# Mutating a nanobody against a Campylobacterota cytochrome c

Target, cytochrome c from Campylobacterota (possibly a single domain): MKKVFNITISTLLGLTLITTTLSADVTKGKKIYNQKLKAKCGISGKNFAIKHSQDEWEEIYDSGKLNDEIKKICHGSSIDEKSLPHIYDFAYENANDS

Starting nanobody: QVQLVESGGGLVQAGGSLRLSCAASGITFSDYNMAWYRQDPGKQRALVARIFSDGTTYYDDSVKGRFTISRDNAKNTVHLQMNSLKPEDTAVYYCNAILADSGEDYWGQGTQVTVSS

Predicted complex (target, then binder):
């Protein structure tokens, strides 16, 4: 006599596959910098980005301080919240250690 | 010692023109992005126009078509040609120099522009 083993299928709790961050386009961040910050900041996007290393830009962004750092570098200028992820990706990809 | 010295301010009737000049010393002028700012009493300085070391320009919307920024790297000067002046253009105007690489900035002492109606 064969005993049938019940295969218990463990249902995984619905893992939301929402990618937590839309990867910002580095080209978009460069365009936004040139359109919204460059004039008031007085420096190129390249010279803005090299102010920090990648780790420093990430810490600034993750702590919610990116607009504060923009104000520091750019003599009091700031940018809208929707632009911040794109500026971050641009600055990170062009940082002084990249 | 870096020095920026503005000149060309004064009293002018509405509709008139002024030419501001800024003479720079103590810098390698071609390495700087140059600008004119204005300051109203009790307010922060506001960017009026900038000319980058590569010659590209920016103008505040309120002055487009009326003001022209230019630079002469041989003479270490930046100029603001101010045409069709309005009473609203009355302010202290400051020369600003930003080292293009570092963003280190320098300021002149300002020149008064007064536009009477």
């Amino acid at each position: 006599m064969k005993k049938v083993f019940n295969i218990t299928i463990s249902t995984l709790l619905g893992l939301t596959l929402i990618t937590t961050t839309l990867s910002a386009d580095v080209t978009k961040g460069k365009k936004i910098y040139n359109q919204k910050l460059k004039a008031k900041c007085g420096i190129s996007g390249k010279n803005f980005a090299i102010k920090h290393s990648q780790d420093e830009w990430e810490e600034i962004y993750d702590s919610g301080k990116l607009n504060d750092e923009i104000k520091k570098i750019c003599h009091g200028s700031s940018i809208d919240e929707k632009s911040l992820p794109h500026i971050y990706d641009f600055a990170y990809e062009n940082a002084n250690d990249s | 010692q870096v020095q920026l010295v503005e000149s060309g301010g004064g009293l002018v009737q509405a509709g008139g023109s002024l030419r501001l000049s800024c003479a720079a010393s103590g810098i390698t002028f071609s390495d700087y992005n140059m600008a004119w700012y204005r300051q109203d009493p009790g307010k922060q300085r506001a960017l009026v126009a900038r000319i980058f070391s590569d010659g590209t320009t920016y103008y505040d919307d309120s002055v487009k078509g009326r003001f022209t920024i230019s630079r002469d790297n041989a003479k270490n000067t930046v100029h603001l040609q101010m045409n069709s002046l309005k009473p609203e253009d009355t302010a202290v105007y400051y020369c600003n120099a930003i080292l293009a690489d570092s963003g280190e900035d320098y300021w002149g002492q300002g020149t008064q522009v007064t536009v009477s109606s």

The target site comprises helical residues Lys38, Ala39, Lys40, Cys41, Asn47 and Lys51, plus loop residues Gly42, Ile43 and His75. Numbering is sequential along each chain, not an antibody scheme. Mutations are always in the nanobody, and each design modifies the running best, initially the starting sequence. All structures and binding effects here are computed, not measured.

## p.Asn33His, p.Asp101Gln and p.Asp105Gln

Placed in the running best, these mutations shift predicted binding very unfavorably. Asn33 in CDR1 hydrogen-bonds to the target's Gly42 backbone, while in CDR3 Asp101 grazes target Asn47 and Asp105 rests against target His75. The variant has no reliable docking geometry. A histidine ring may not reproduce asparagine's bond, but the three effects cannot be separated.

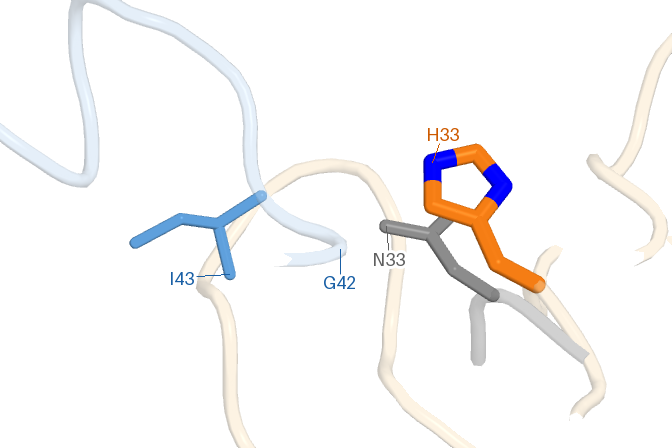
p.Asn33His near target Gly42 and Ile43, with the old side chain gray, the new one orange and target residues blue. Throughout, dashed lines are the polar contacts of just the one model drawn; the description keeps to bonds found in a majority of the models.

## p.Asn33Asp and p.Ser102Gly

After these mutations, predicted affinity is lower. The nanobody docks differently, with Asp33 only brushing target Ser44. Gly102 in CDR3 skims target Lys46, whereas the Ser102 backbone bonded to target Lys51. Aspartate lacks asparagine's hydrogen-bond donor and glycine loosens a loop, so either could contribute.

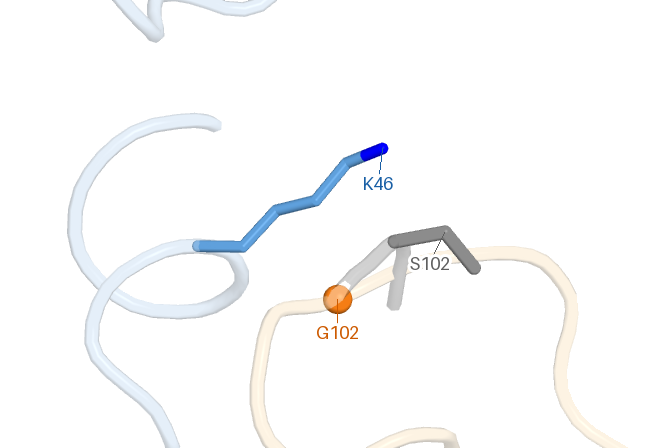
p.Ser102Gly near target Lys46, with the old binder laid onto the new pose.

## p.Phe52Leu and p.Ser102Tyr

This pair is predicted to be affinity-reducing. Phe52 in CDR2 covers target Lys38 and Gly42, whereas leucine meets Ala39 instead. Tyr102 loses the backbone bond to target Lys51, only grazing it and Asn47.

Nanobody Leu47 also leaves target Ala39. New contacts appear, from nanobody Tyr37 to target His75 and from nanobody Arg50 and Tyr58 to target Lys40, but apparently do not compensate.

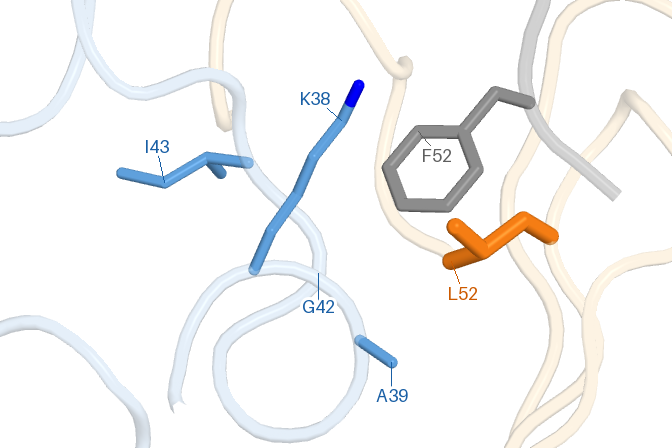
p.Phe52Leu beside target Lys38, Ala39, Gly42 and Ile43.

## p.Arg50Leu, p.Ile98Phe and p.Asp105Trp

The combination is strongly unfavorable for modelled binding, and no dependable complex emerges. Arg50 in CDR2 normally bonds to the target's Ala39 backbone and, like Ile98 in CDR3, lies against target Gly42. Leucine's side chain cannot make that bond, and phenylalanine may crowd the site. The effect of tryptophan beside target His75 cannot be read here.

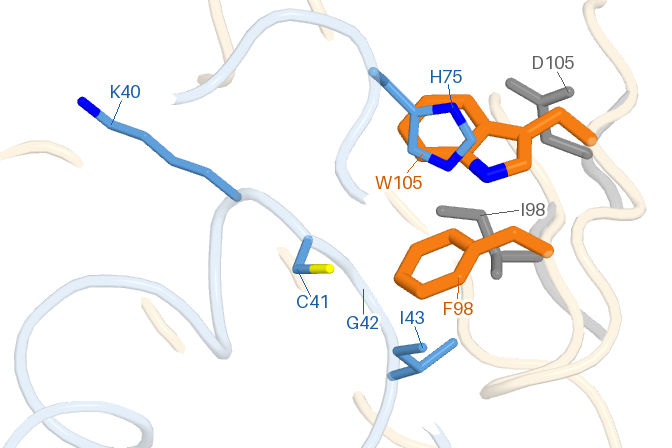
p.Ile98Phe and p.Asp105Trp near target Gly42 and His75, with the variant laid onto the earlier pose.

## p.Phe52Trp, p.Ser102Thr and p.Glu104Val

Built from the running best, this variant is predicted to be much the weaker binder. Its placement is uncertain. Tryptophan may be too large for Phe52's spot over target Lys38 and Gly42, and branched side chains could reshape CDR3 near target Lys51, although Glu104 has no lasting target contact.

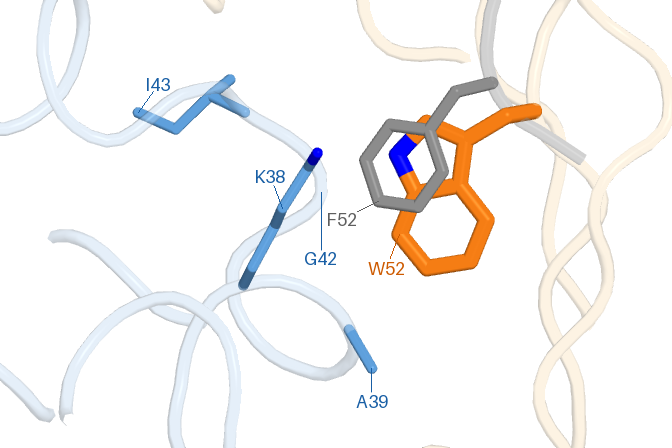
p.Phe52Trp beside target Lys38, Ala39, Gly42 and Ile43.

## p.Phe52Met, p.Gly103Phe and p.Asp105Ala

These mutations shift predicted binding unfavorably. Met52 keeps target Lys38 and Gly42 covered. Phe103 lies against target Asn47, Ile50 and Lys51, where glycine hardly reached the surface, but Ala105 nearly lets go of target His75.

Nanobody Arg50 and Tyr58 gain target Lys40, and the Asp101 backbone bonds to target Asn47. Meanwhile, nanobody Leu47 loses target Ala39 and Ser102 loses its bond to target Lys51. New contacts can evidently come at the expense of existing ones.

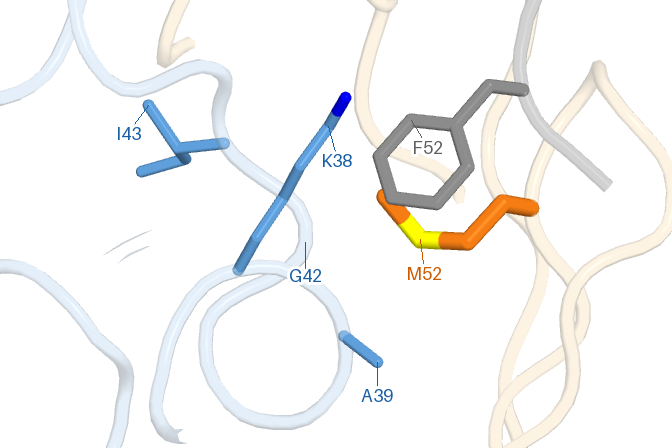
p.Phe52Met beside target Lys38, Ala39, Gly42 and Ile43.

## p.Arg50Thr, p.Tyr58Val and p.Ile98Val

With these mutations, computed affinity is far lower, and the binding mode is unresolved. All three shorten side chains facing target Ala39 or Gly42, including Tyr58 in CDR2, which leans on Ala39. Such small target residues offer little side chain, so the nanobody probably has to supply the reach.

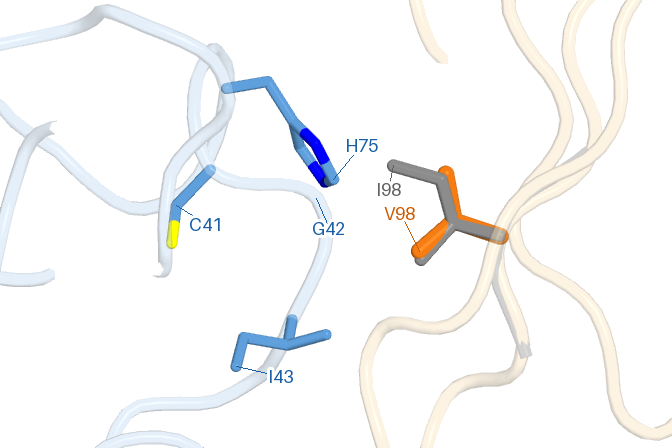
p.Ile98Val near target Cys41, Gly42, Ile43 and His75, with the variant laid onto the earlier pose.

## p.Asn33Gln, p.Ala100Phe and p.Asp101Gln

The prediction for this set is strongly affinity-reducing, with no trustworthy pose. Glutamine lengthens the amide that bonds to target Gly42. Phenylalanine adds bulk in CDR3, where the Ala100 backbone bonds to target Asn47 and Asp101 brushes it. Either change might disturb a closely spaced hydrogen bond.

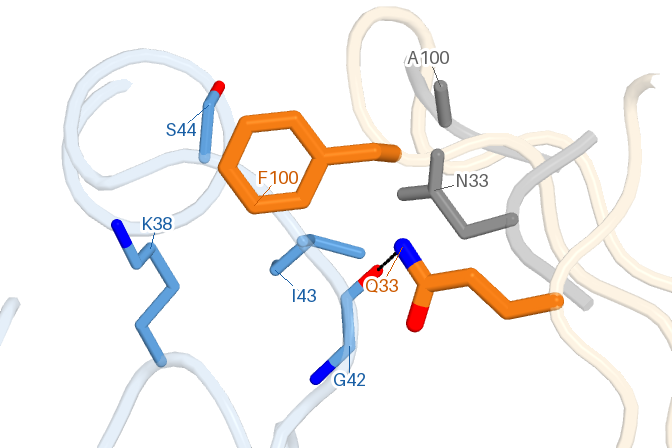
p.Ala100Phe and p.Asn33Gln near target Lys38, Gly42, Ile43 and Ser44.

## p.Asp101Ile, p.Ser102Asp and p.Asp105Trp

This trio is favorable for predicted binding, and all three carry forward into the running best. Ile101 lightly touches target Asn47 and now Ile50, Asp102 retains the backbone bond to target Lys51, and Trp105 takes over the contact with target His75.

An indole offers histidine a broad surface, and an acid near lysine may help electrostatically, though no single mutation can be credited. Trp105 was also in an earlier design that fared badly, so its companions matter.

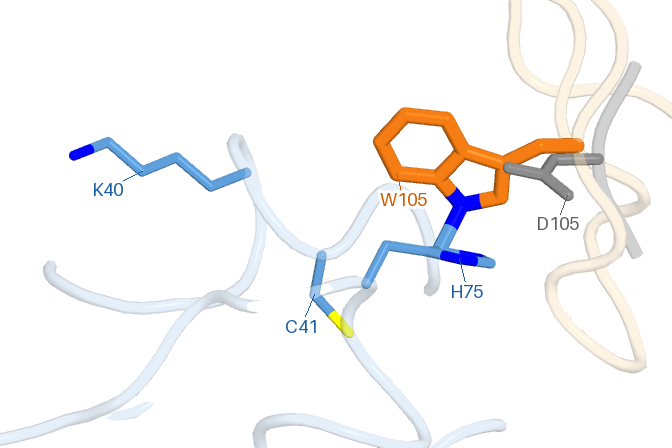
p.Asp105Trp beside target Lys40, Cys41 and His75.

## p.Phe52Tyr, p.Thr56Lys and p.Gly103Ile

This variant is modelled as much the weaker binder and cannot be placed reliably. In the running best, Phe52 also reaches target Ile43, and the Gly103 backbone bonds to target His75. An added hydroxyl or a branched side chain could upset those fits. Lys56 in CDR2 also brings positive charge to where threonine skims target Lys38.

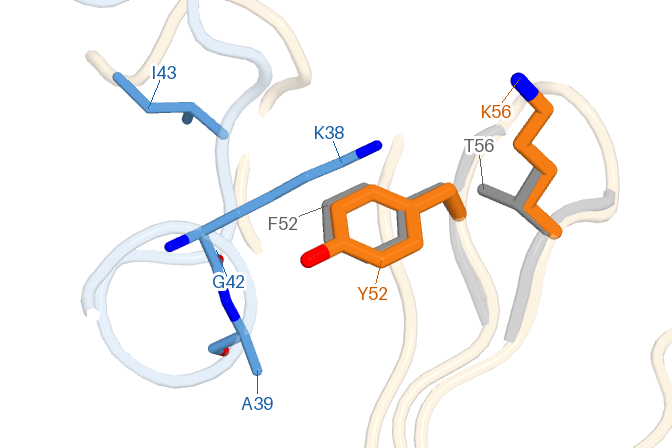
p.Phe52Tyr and p.Thr56Lys near target Lys38, Gly42 and Ile43, with the variant laid onto the earlier pose.

## p.Thr56Glu and p.Leu99Phe

Placed in the running best, this pair shifts predicted binding favorably, and both mutations are kept. Glu56 turns a glancing contact with target Lys38 into a salt bridge. Phe99 in CDR3 only brushes target Ile43, as leucine did. The charge pair is the likelier explanation, although it is not tested alone.

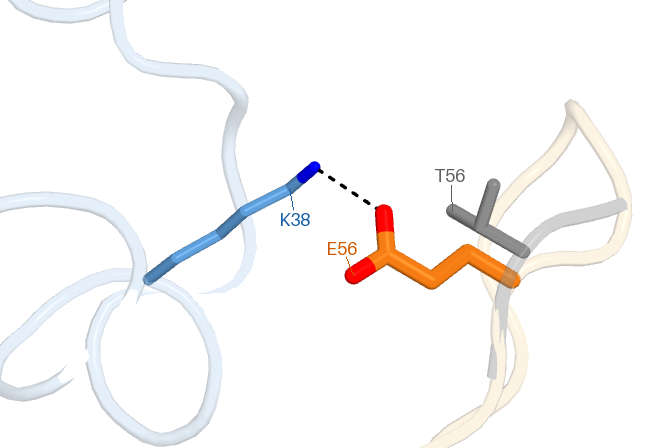
p.Thr56Glu beside target Lys38.

## p.Phe52Leu and p.Ile101Leu

After these mutations, expected affinity is much lower. Leu52 gives up target Gly42 and Ile43 and scarcely reaches Lys38, while nanobody Leu47 loses target Lys40. Leu101 remains peripheral, near target Asn47 and Ile50. That points toward loss of the flat ring at 52 as the main cost.

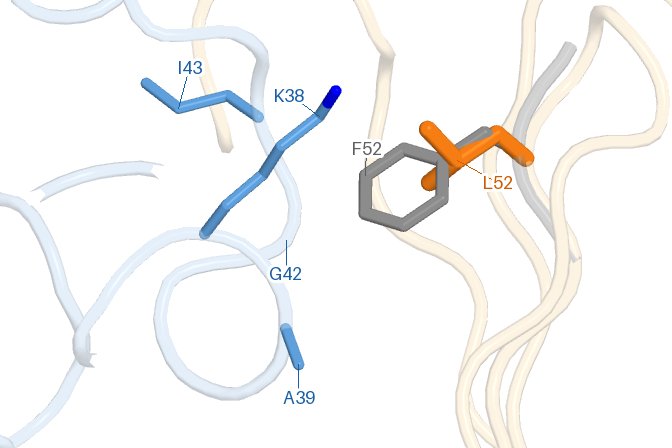
p.Phe52Leu beside target Lys38, Ala39, Gly42 and Ile43.

## p.Tyr58Ala and p.Ile101Asn

These are predicted to be affinity-reducing together. Alanine keeps only a trace of tyrosine's contact with target Ala39, while Asn101 grazes target Asn47 just as isoleucine does. The uncovered surface at Ala39 plausibly accounts for the drop.

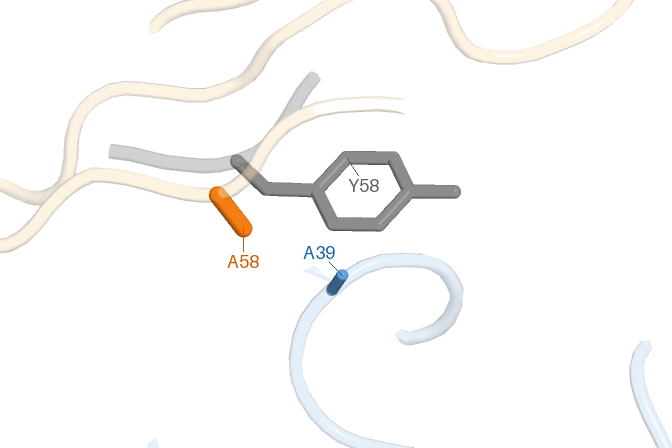
p.Tyr58Ala beside target Ala39.

## p.Phe52Gly and p.Glu56Arg

This pair is highly unfavorable for computed binding and yields no credible pose. Glycine removes the ring covering target Lys38, Gly42 and Ile43, and arginine replaces Lys38's salt-bridge partner with a like charge. Either could be damaging.

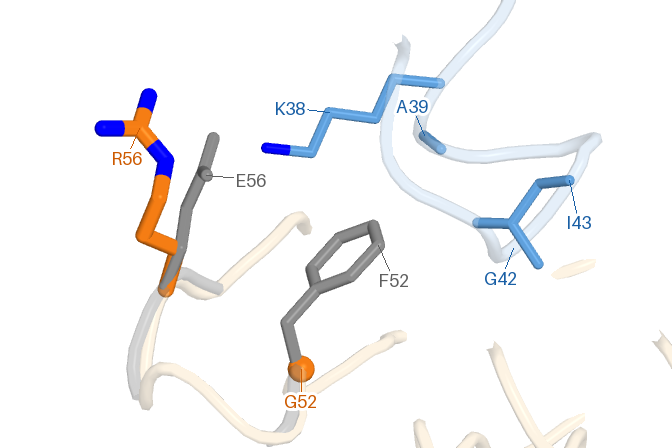
p.Phe52Gly and p.Glu56Arg near target Lys38, Gly42 and Ile43, with the variant laid onto the earlier pose.

## p.Phe52Ala and p.Tyr58Phe

Built from the running best, this variant is predicted to be by far the weaker binder. Its docking is uncertain. Phe58 retains the ring that meets target Ala39, so suspicion falls on Ala52, probably too short to span target Lys38, Gly42 and Ile43. A role for tyrosine's hydroxyl is not excluded.

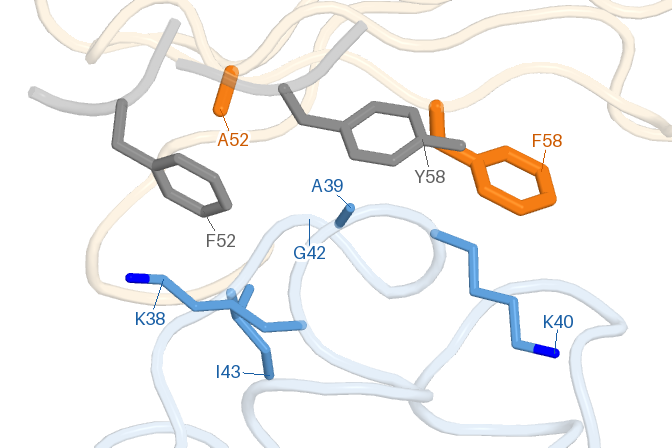
p.Phe52Ala and p.Tyr58Phe near target Lys38, Ala39, Gly42 and Ile43.

## p.Ala100Val, p.Ile101Asp and p.Trp105Asp

These mutations shift modelled binding very unfavorably. Val100 keeps the backbone bond to target Asn47, and Asp101 still grazes that residue. Asp105 stays against target His75 and even hydrogen-bonds to it, but nanobody Gly103 loses its own bond there. Restoring both aspartates removes hydrophobic surface, which the new bond may not repay.

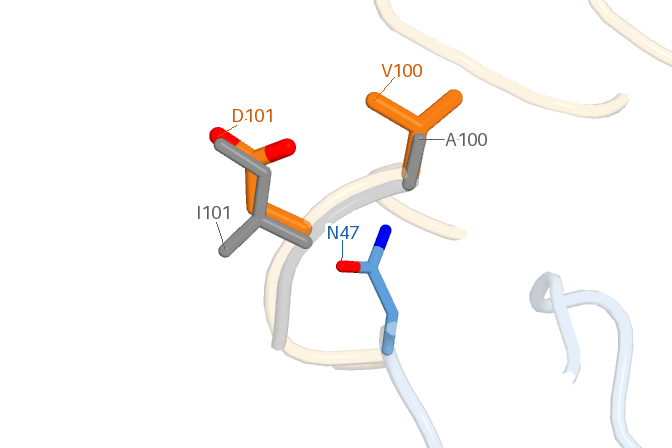
p.Ala100Val and p.Ile101Asp beside target Asn47.

## p.Ile98Leu and p.Ala100Asn

With this pair, predicted affinity is lower. Leu98 still lies against target Gly42, and the Asn100 backbone still bonds to target Asn47, so the contacts do not explain the decline.

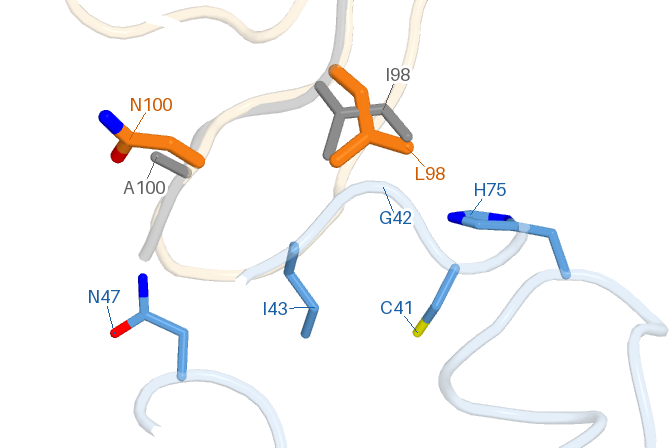
p.Ile98Leu and p.Ala100Asn near target Gly42, Ile43 and Asn47.

## The overall best design

The best design carries p.Thr56Glu, p.Leu99Phe, p.Asp101Ile, p.Ser102Asp and p.Asp105Trp. Its predicted binding is far better than the start's, and its interface is confidently modelled.

Final nanobody: QVQLVESGGGLVQAGGSLRLSCAASGITFSDYNMAWYRQDPGKQRALVARIFSDGETYYDDSVKGRFTISRDNAKNTVHLQMNSLKPEDTAVYYCNAIFAIDGEWYWGQGTQVTVSS

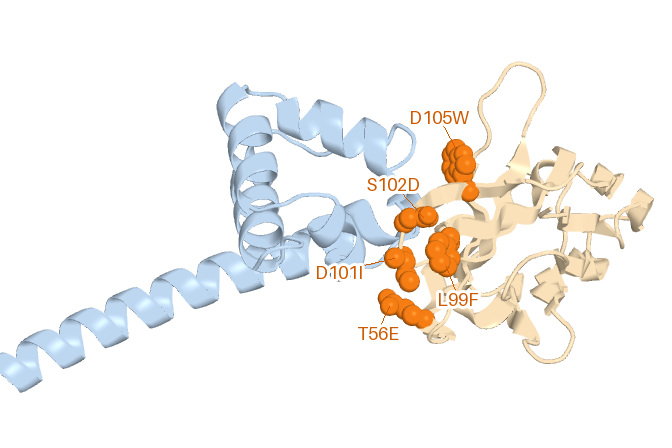
The final complex, with the target pale blue, the binder pale orange and side chains that differ from the start as orange spheres.

## What this target wants

The predictions favor a close fit around target Lys38 to Ile43. On the nanobody, that means Asn33 and Arg50 for hydrogen bonds to the target backbone, phenylalanine at 52, Tyr58 and framework Leu47 over Ala39, and Ile98 against Gly42. They also favor an acid at 56, facing target Lys38.

In CDR3, the favored arrangement lets the backbones of Ala100, Asp102 and Gly103 bond to target Asn47, Lys51 and His75, respectively, with Trp105 against His75. Hydrophobic Phe99 and Ile101 sit at the edge, their individual value unknown.

The predictions argue against replacing Phe52, Asn33 or Arg50, shrinking Tyr58, putting positive charge at 56, and enlarging Ala100 or Gly103. Every design changes several residues at once, so these preferences are inferences from combinations.